# A helical minibinder against a NusG-like protein

The starting design was a 91-residue minibinder that laid two helices against a NusG-like N-terminal domain-containing protein from Bacteroidaceae. All structures and binding outcomes described here were computed, and none was measured.

Target sequence: MVTIDEIAWYPLRITYSQEMKVKEYLDKEHIESFIPMRYVEKECQGKKTRQLVPAIHNLLFIHTCRKKIEEFKRFSLLSSKIRYIMDNNHVPTIVPDKQMMDFIAVAGTLNEHIMYVDPLEIHLKKGERVRVNGGIWEGVVGKFVRIKRGLRVVIAIEGVAAVATASLHPSLVDSIEKKEGFDE

Starting design: MSKFTKEELIEILMKIHEKLEKLQSKILNYFYKKIKELEKSEKIDYKKIRKLIKEYHAFQRKLDALFEIVAKLYDAVEEYFKRKKKKKKKK

In silico complex, binder last:
Amino acid sequence: MVTIDEIAWYPLRITYSQEMKVKEYLDKEHIESFIPMRYVEKECQGKKTRQLVPAIHNLLFIHTCRKKIEEFKRFSLLSSKIRYIMDNNHVPTIVPDKQMMDFIAVAGTLNEHIMYVDPLEIHLKKGERVRVNGGIWEGVVGKFVRIKRGLRVVIAIEGVAAVATASLHPSLVDSIEKKEGFDE
Amino acid sequence: MSKFTKEELIEILMKIHEKLEKLQSKILNYFYKKIKELEKSEKIDYKKIRKLIKEYHAFQRKLDALFEIVAKLYDAVEEYFKRKKKKKKKK
Repeated sequence: MVTIDEIAWYPLRITYSQEMKVKEYLDKEHIESFIPMRYVEKECQGKKTRQLVPAIHNLLFIHTCRKKIEEFKRFSLLSSKIRYIMDNNHVPTIVPDKQMMDFIAVAGTLNEHIMYVDPLEIHLKKGERVRVNGGIWEGVVGKFVRIKRGLRVVIAIEGVAAVATASLHPSLVDSIEKKEGFDE
Repeated sequence: MSKFTKEELIEILMKIHEKLEKLQSKILNYFYKKIKELEKSEKIDYKKIRKLIKEYHAFQRKLDALFEIVAKLYDAVEEYFKRKKKKKKKK
């Protein structure tokens, strides 16, 4: 159980698609936050350009304590604009540090081949729990599943978000599931 | 006369916001429980689970719209009392 003063990663829902403005406010308050971003193609004057936009609508992860979040919700410019994403027990979701770091490691690369997937749907897919053993995502832990035409490692934050690596050859992952039955 | 102060209007809006947060949590719990029950069956009905996921997302979009209305009302209250204060200084 995380106390009200204990620092943790909390996913927040942001009203009005103002996640970038919220992040600017939090940066001024010296509070760490993360917004998953992706490139989108935009045409301007007949030229194709890339624009960086939030990958998941109205989502921001804040790294602080609940006491501070409550202050923002009630006594700041963020009042009425942020809310918790609750878990199955009706309490604010907390993302374990390792899971959050792995999510950031994949999402933060801004690789054009990563995919954001529905965490509820990816939950249904069977896949081996693996650790990436090389490349830009070395050390990332997730579920190794087939998505479209490739095998990918998915980091899923239950009820919140899921990001998949680019397609990875099976030789780049190591199983971390223990086998039952043979002890030699 | 039934006039509301800025503080009273903000309090009402924040109470509504809190009730919407509780409703959102209840809706998530309902769908999660139903999906988990279907995952426990001997023969998992993936078509029914995917339908529930679709319905969940539809409800989530409706709740998001309600949150937007509350945020817009909050901003309108702030603007109204900002303009009222400005008019008082004119004389």

At one end of the interface, the binder's E21, D64 and D75 formed salt bridges with the target's K73, R83 and K81, respectively, while binder A71 and K72 rested against target Y16. Farther along, the first helix passed the target loop bearing N88 and H90. At the other end, the binder's I49, I53 and Y56 covered a helical patch made of target L120, E121 and L124.

## E21->R and R50->A

With E21->R and R50->A, the binder was predicted to come out far behind the starting design. E21, on the first helix, had paired with target K73 and leaned on R83, while R50, on the second, had paired with target E121. No reliable pose emerged for the variant. Losing both charge pairs and bringing an arginine to a basic patch were plausible causes, though their effects could not be separated. The start remained the working design.

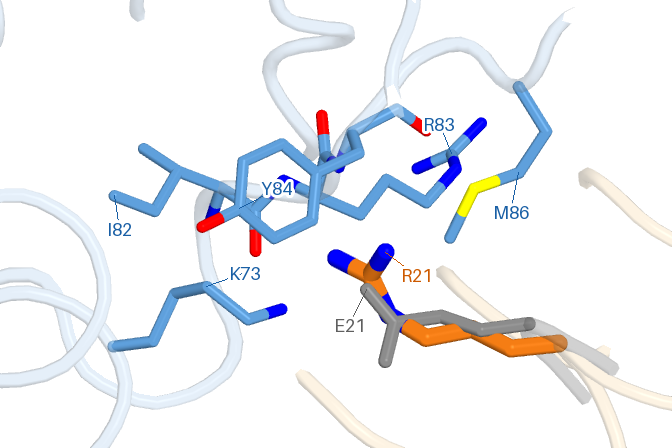
E21->R, overlaid on the earlier pose near target K73 and R83, with the old side chain gray, the new one orange and target residues blue. Each close-up shows one of several predicted models, with close polar atoms joined by dashes; a bond that most other predictions lack is treated as absent in the text.

## A71->G

The binder was altered by A71->G, and its modelled grip loosened greatly. The methyl group of A71, on the second helix, had rested against target Y16, and the glycine variant could not be placed with confidence. Glycine removes that methyl and tends to destabilize helices, either of which may have mattered. Alanine stayed.

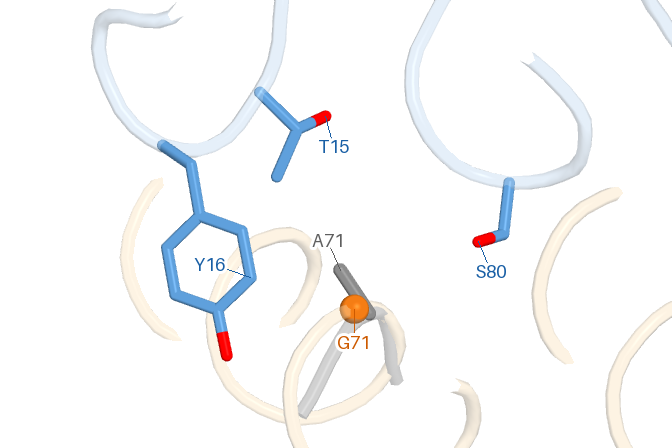
A71->G, overlaid on the earlier pose beside target T15, Y16 and S80.

## K26->E and R50->Y

With K26->E and R50->Y, the binder was predicted to hold the target more firmly. Position 26, on the first helix, only grazed target H90 before and after. Position 50 exchanged its salt bridge to target E121 for a ring lying against both E121 and L124. Covering the leucine may have been worth more than the charge pair, but neither substitution was tried alone. Both entered the working design.

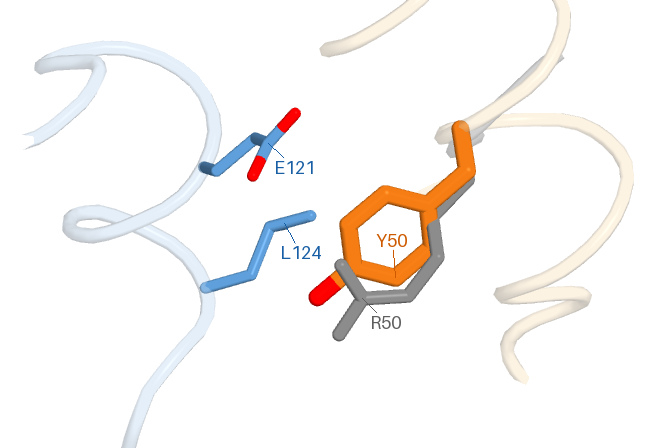
R50->Y with target E121 and L124.

## H17->Q

A design carrying H17->Q was expected to fall far behind the working design. H17, on the first helix, had nestled against target S80 and R83, whereas glutamine merely brushed K73, I82 and R83. Binder M14 also lost touch with target S80. Contacts gained by binder S25 and A71 did not compensate, suggesting that the compact ring fitted this site better than a flexible amide. Histidine was retained.

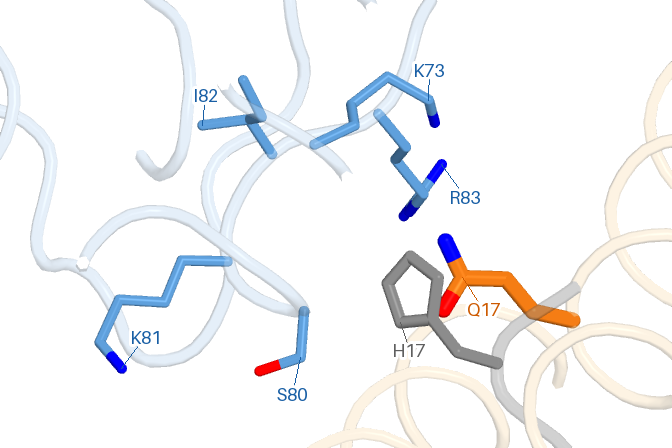
H17->Q among target K73, S80, I82 and R83.

## Y32->N and K72->R

Substituting Y32->N and K72->R loosened the predicted grip. On the first helix, Y32 had lain against target N88, and asparagine hydrogen-bonded to it instead. On the second, R72 kept the lysine's contact with target Y16 and added a hydrogen bond, while binder E68 gained contact with target T15. These contacts did not explain the setback, and the pair was dropped.

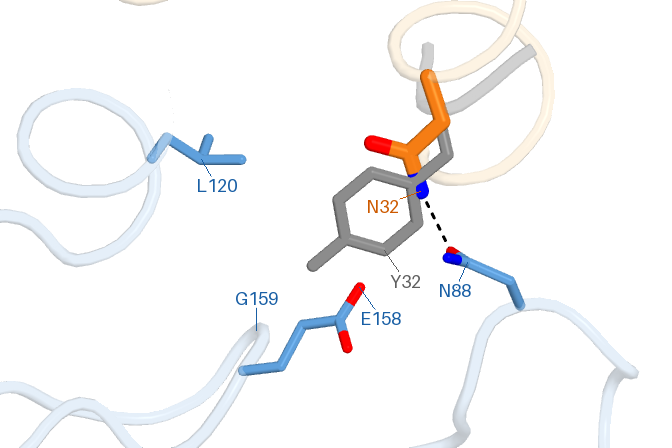
Y32->N from the paired substitution, with target N88, L120 and E158.

## Y32->N

With Y32->N alone, the modelled binder held the target about as firmly as the working design. A hydrogen bond to target N88 again replaced the ring's contact, apparently an even trade. This pointed to K72->R, alone or in combination, as the source of the preceding loss. The working design kept Y32.

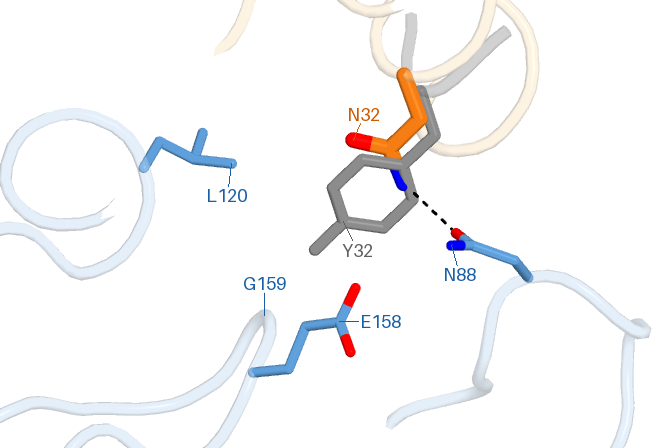
Y32->N beside target N88, L120, E158 and G159.

## E39->A

E39->A was predicted to put the binder ahead of the working design. E39, late in the first helix, had hydrogen-bonded to target H123 and touched L124. Alanine simply sat against H123, and binder Y32 now met that histidine and hydrogen-bonded to it. Binder N29 also reached target N88. The smaller side chain may have let the helix settle more snugly, with Y32 taking over as the histidine's partner. A39 was carried forward.

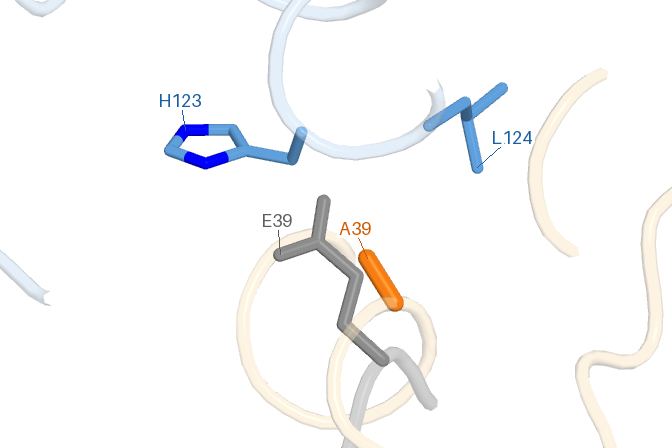
E39->A near target H123 and L124, with the old binder overlaid on the new pose.

## A71->T

The binder was changed by A71->T, which sharply weakened its computed grip. Threonine preserved alanine's contact with target Y16, reached T15 and hydrogen-bonded to the backbone of S80, so the contacts alone offered no explanation. Its branched side chain may have crowded the site or strained the helix. Both glycine and threonine favor helices less than alanine, which was kept.

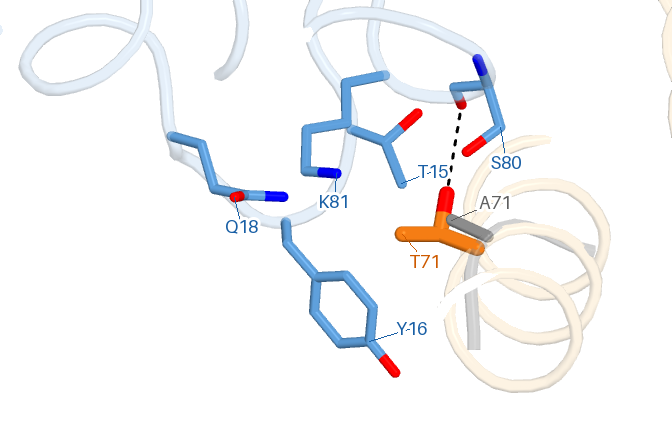
A71->T among target T15, Y16 and S80.

## Y32->W

With Y32->W, the binder was expected to hold the target less firmly. By now Y32 lay among target N88, L120, H123 and E158, hydrogen-bonding to the last two. Tryptophan touched the same residues but lost the bond to H123. The binder's N29, I35 and K36 also lost their respective contacts with target N88, L120 and H123, as though the larger ring had propped the helix away. Tyrosine stayed.

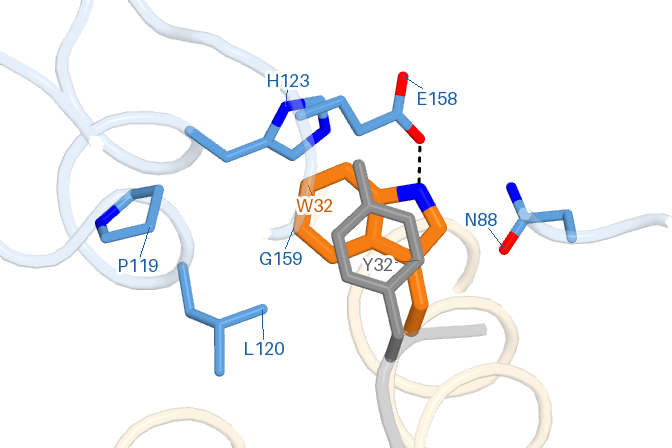
Y32->W with target N88, L120, H123 and E158.

## M14->Q and H17->Y

The design with M14->Q and H17->Y came out far behind the working design in the prediction. Both original first-helix residues had rested against target S80. Q14 found no lasting partner, and Y17 leaned on target R83 instead. Binder Y32, A39 and Y74 also shed contacts, suggesting a wider shift. As with H17->Q, the first helix lost its footing at target S80, although here neither substitution could be blamed alone. Neither was kept.

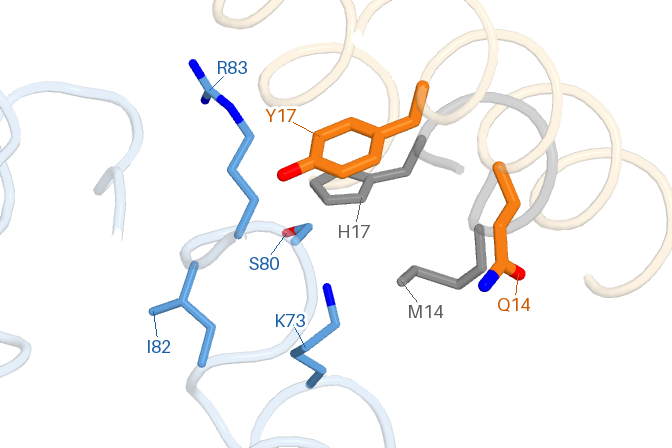
H17->Y and M14->Q near target K73, S80, I82 and R83.

## E68->T and D75->M

The second helix was altered by E68->T and D75->M, and the predicted grip became much looser. E68 had touched target T15 and Y16, with a backbone hydrogen bond to the latter, while threonine only rested against Y16. D75 had formed a salt bridge with target K81, but methionine made no consistent contact. The loss of polar anchors probably mattered, in unknown shares. The working design was unchanged.

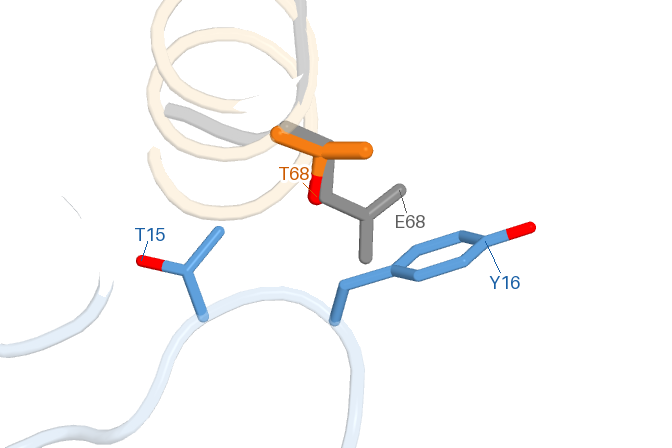
E68->T beside target T15 and Y16.

## Y74->H

With Y74->H, the binder was computed to hold on about as firmly as before. Y74, on the second helix, had covered target S79 and S80, whereas histidine touched only S80 and hydrogen-bonded to it. Elsewhere, binder M14 and H17 gained contacts, A39 parted from target H123, and binder E68 lost its backbone hydrogen bond. Gains and losses seemed to cancel, and Y74 was retained.

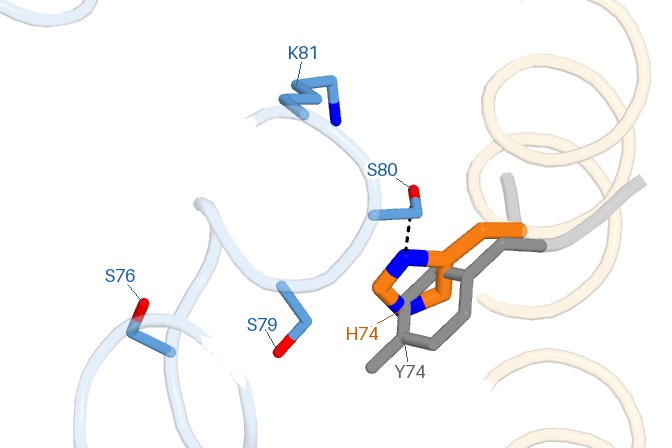
Y74->H next to target S79 and S80.

## E21->S and Y32->V

Together, E21->S and Y32->V were expected to leave the binder behind the working design. Serine gave up the salt bridge to target K73 and the contact with R83, only skimming Y84 and M86. Valine lacked tyrosine's hydrogen bonds and scarcely reached target L120, H123 and E158. Both side chains seemed too short for the old roles, despite new contacts from binder H17, E26 and L28. Their separate effects were unresolved, and both were discarded.

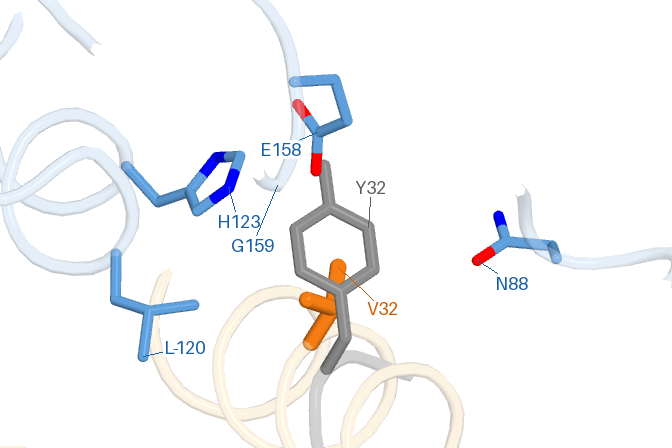
Y32->V with target N88, L120, H123 and E158.

## E21->L

The single substitution E21->L greatly loosened the modelled grip. Glutamate had paired with target K73 and lain along R83, while the leucine variant yielded no dependable pose. A nonpolar side chain presumably could not satisfy this basic patch. That reading agreed with the setbacks in the arginine and serine designs, which also lacked the negative charge. E21 stayed.

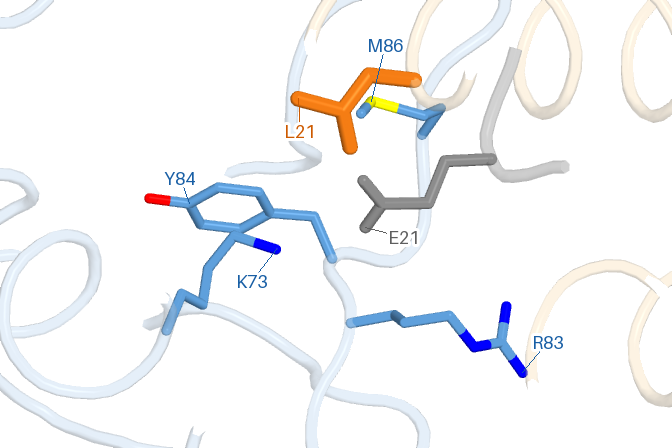
E21->L near target K73, R83, Y84 and M86.

## Q24->E

With Q24->E, the binder was predicted to hold the target more firmly. Q24, on the first helix, had hydrogen-bonded to target R83. Glutamate, nearly the same shape but charged, formed a salt bridge with that arginine and lay against it. The gain probably came from better charge matching at the same reach. E24 joined the working design.

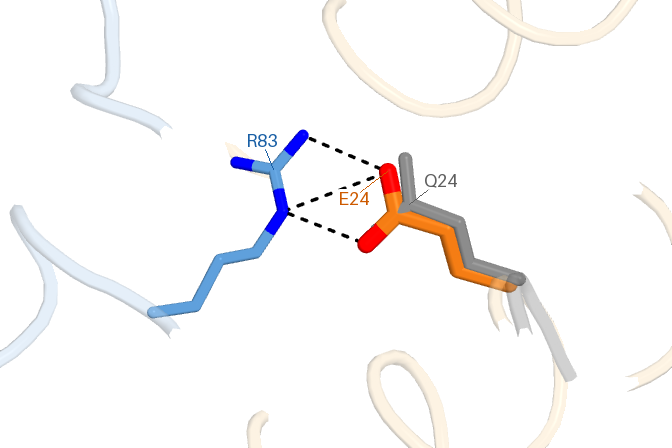
Q24->E with target R83.

## E24->D

E24->D was predicted to come out behind the new working design. Aspartate kept the salt bridge to target R83 but no longer lay snugly against it, while binder E21 gained a hydrogen bond to the backbone of target Y84. Charge alone therefore seemed insufficient, with glutamate's extra methylene supplying useful reach and surface. E24 was kept.

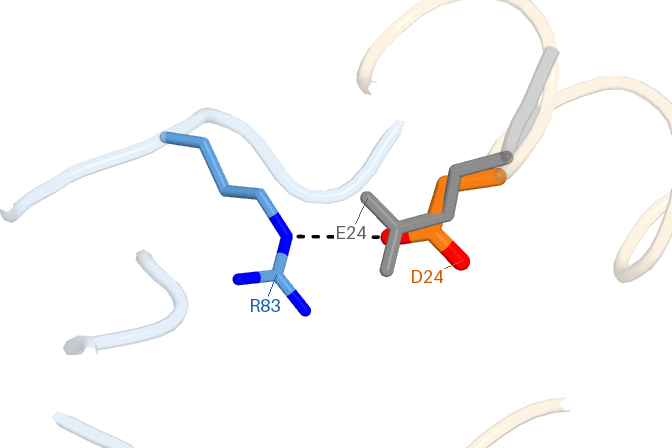
E24->D with target R83.

## Y46->K

The binder was altered by Y46->K, and its computed grip stayed about as it was. Y46, early in the second helix, had touched target L124, whereas lysine had no stable partner. That contact at the rim of the interface appeared dispensable. The substitution was not adopted.

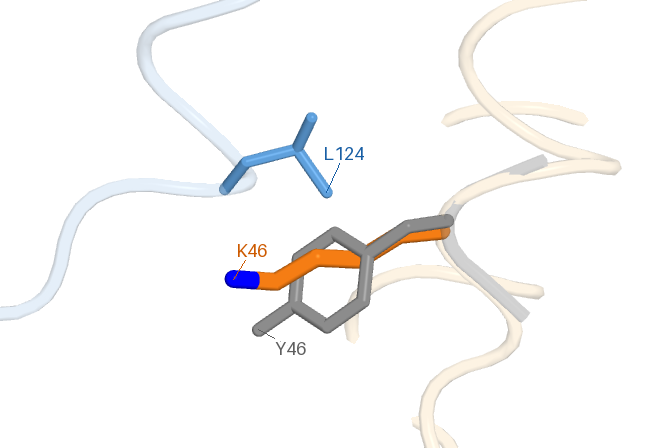
Y46->K beside target L124.

## The final design

The best design overall carried Q24->E, K26->E, E39->A and R50->Y. It was predicted to bind far better than the start, with a confidently modelled interface.

Final design: MSKFTKEELIEILMKIHEKLEKLESEILNYFYKKIKELAKSEKIDYKKIYKLIKEYHAFQRKLDALFEIVAKLYDAVEEYFKRKKKKKKKK

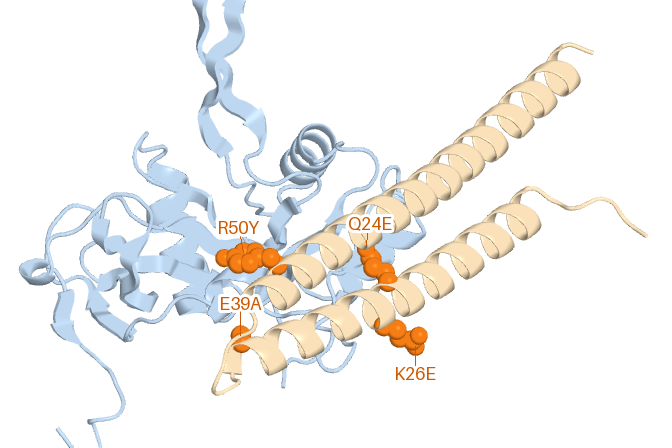
The final complex, with the target pale blue, the binder pale orange and side chains that differ from the start as orange spheres.

## What this target wanted from a binder

The predictions favored acidic side chains facing the target's K73, R83 and K81. Glutamate suited binder positions 21 and 24, outperforming both glutamine and aspartate at 24. Binder D64 and D75 completed this charged face, although D64 was never varied and D75 changed only alongside E68. Nearby, the models preferred binder H17 against target S80 and the small, helix-friendly A71 against target Y16.

Around target L120, H123 and L124, the favored binder offered a largely nonpolar surface of I49, I53 and Y56, all untested, plus Y50, which arrived together with E26. Alanine was preferred to glutamate at 39, and with it Y32 hydrogen-bonded to target H123 and E158. Binder positions 46 and 74 tolerated the replacements tried.

The predictions argued against removing the charge at binder position 21, replacing H17, enlarging Y32 to tryptophan, or putting glycine or threonine at 71. An extra hydrogen bond did not by itself signal improvement, since the designs with T71 and R72 each gained one and were still predicted to bind less well.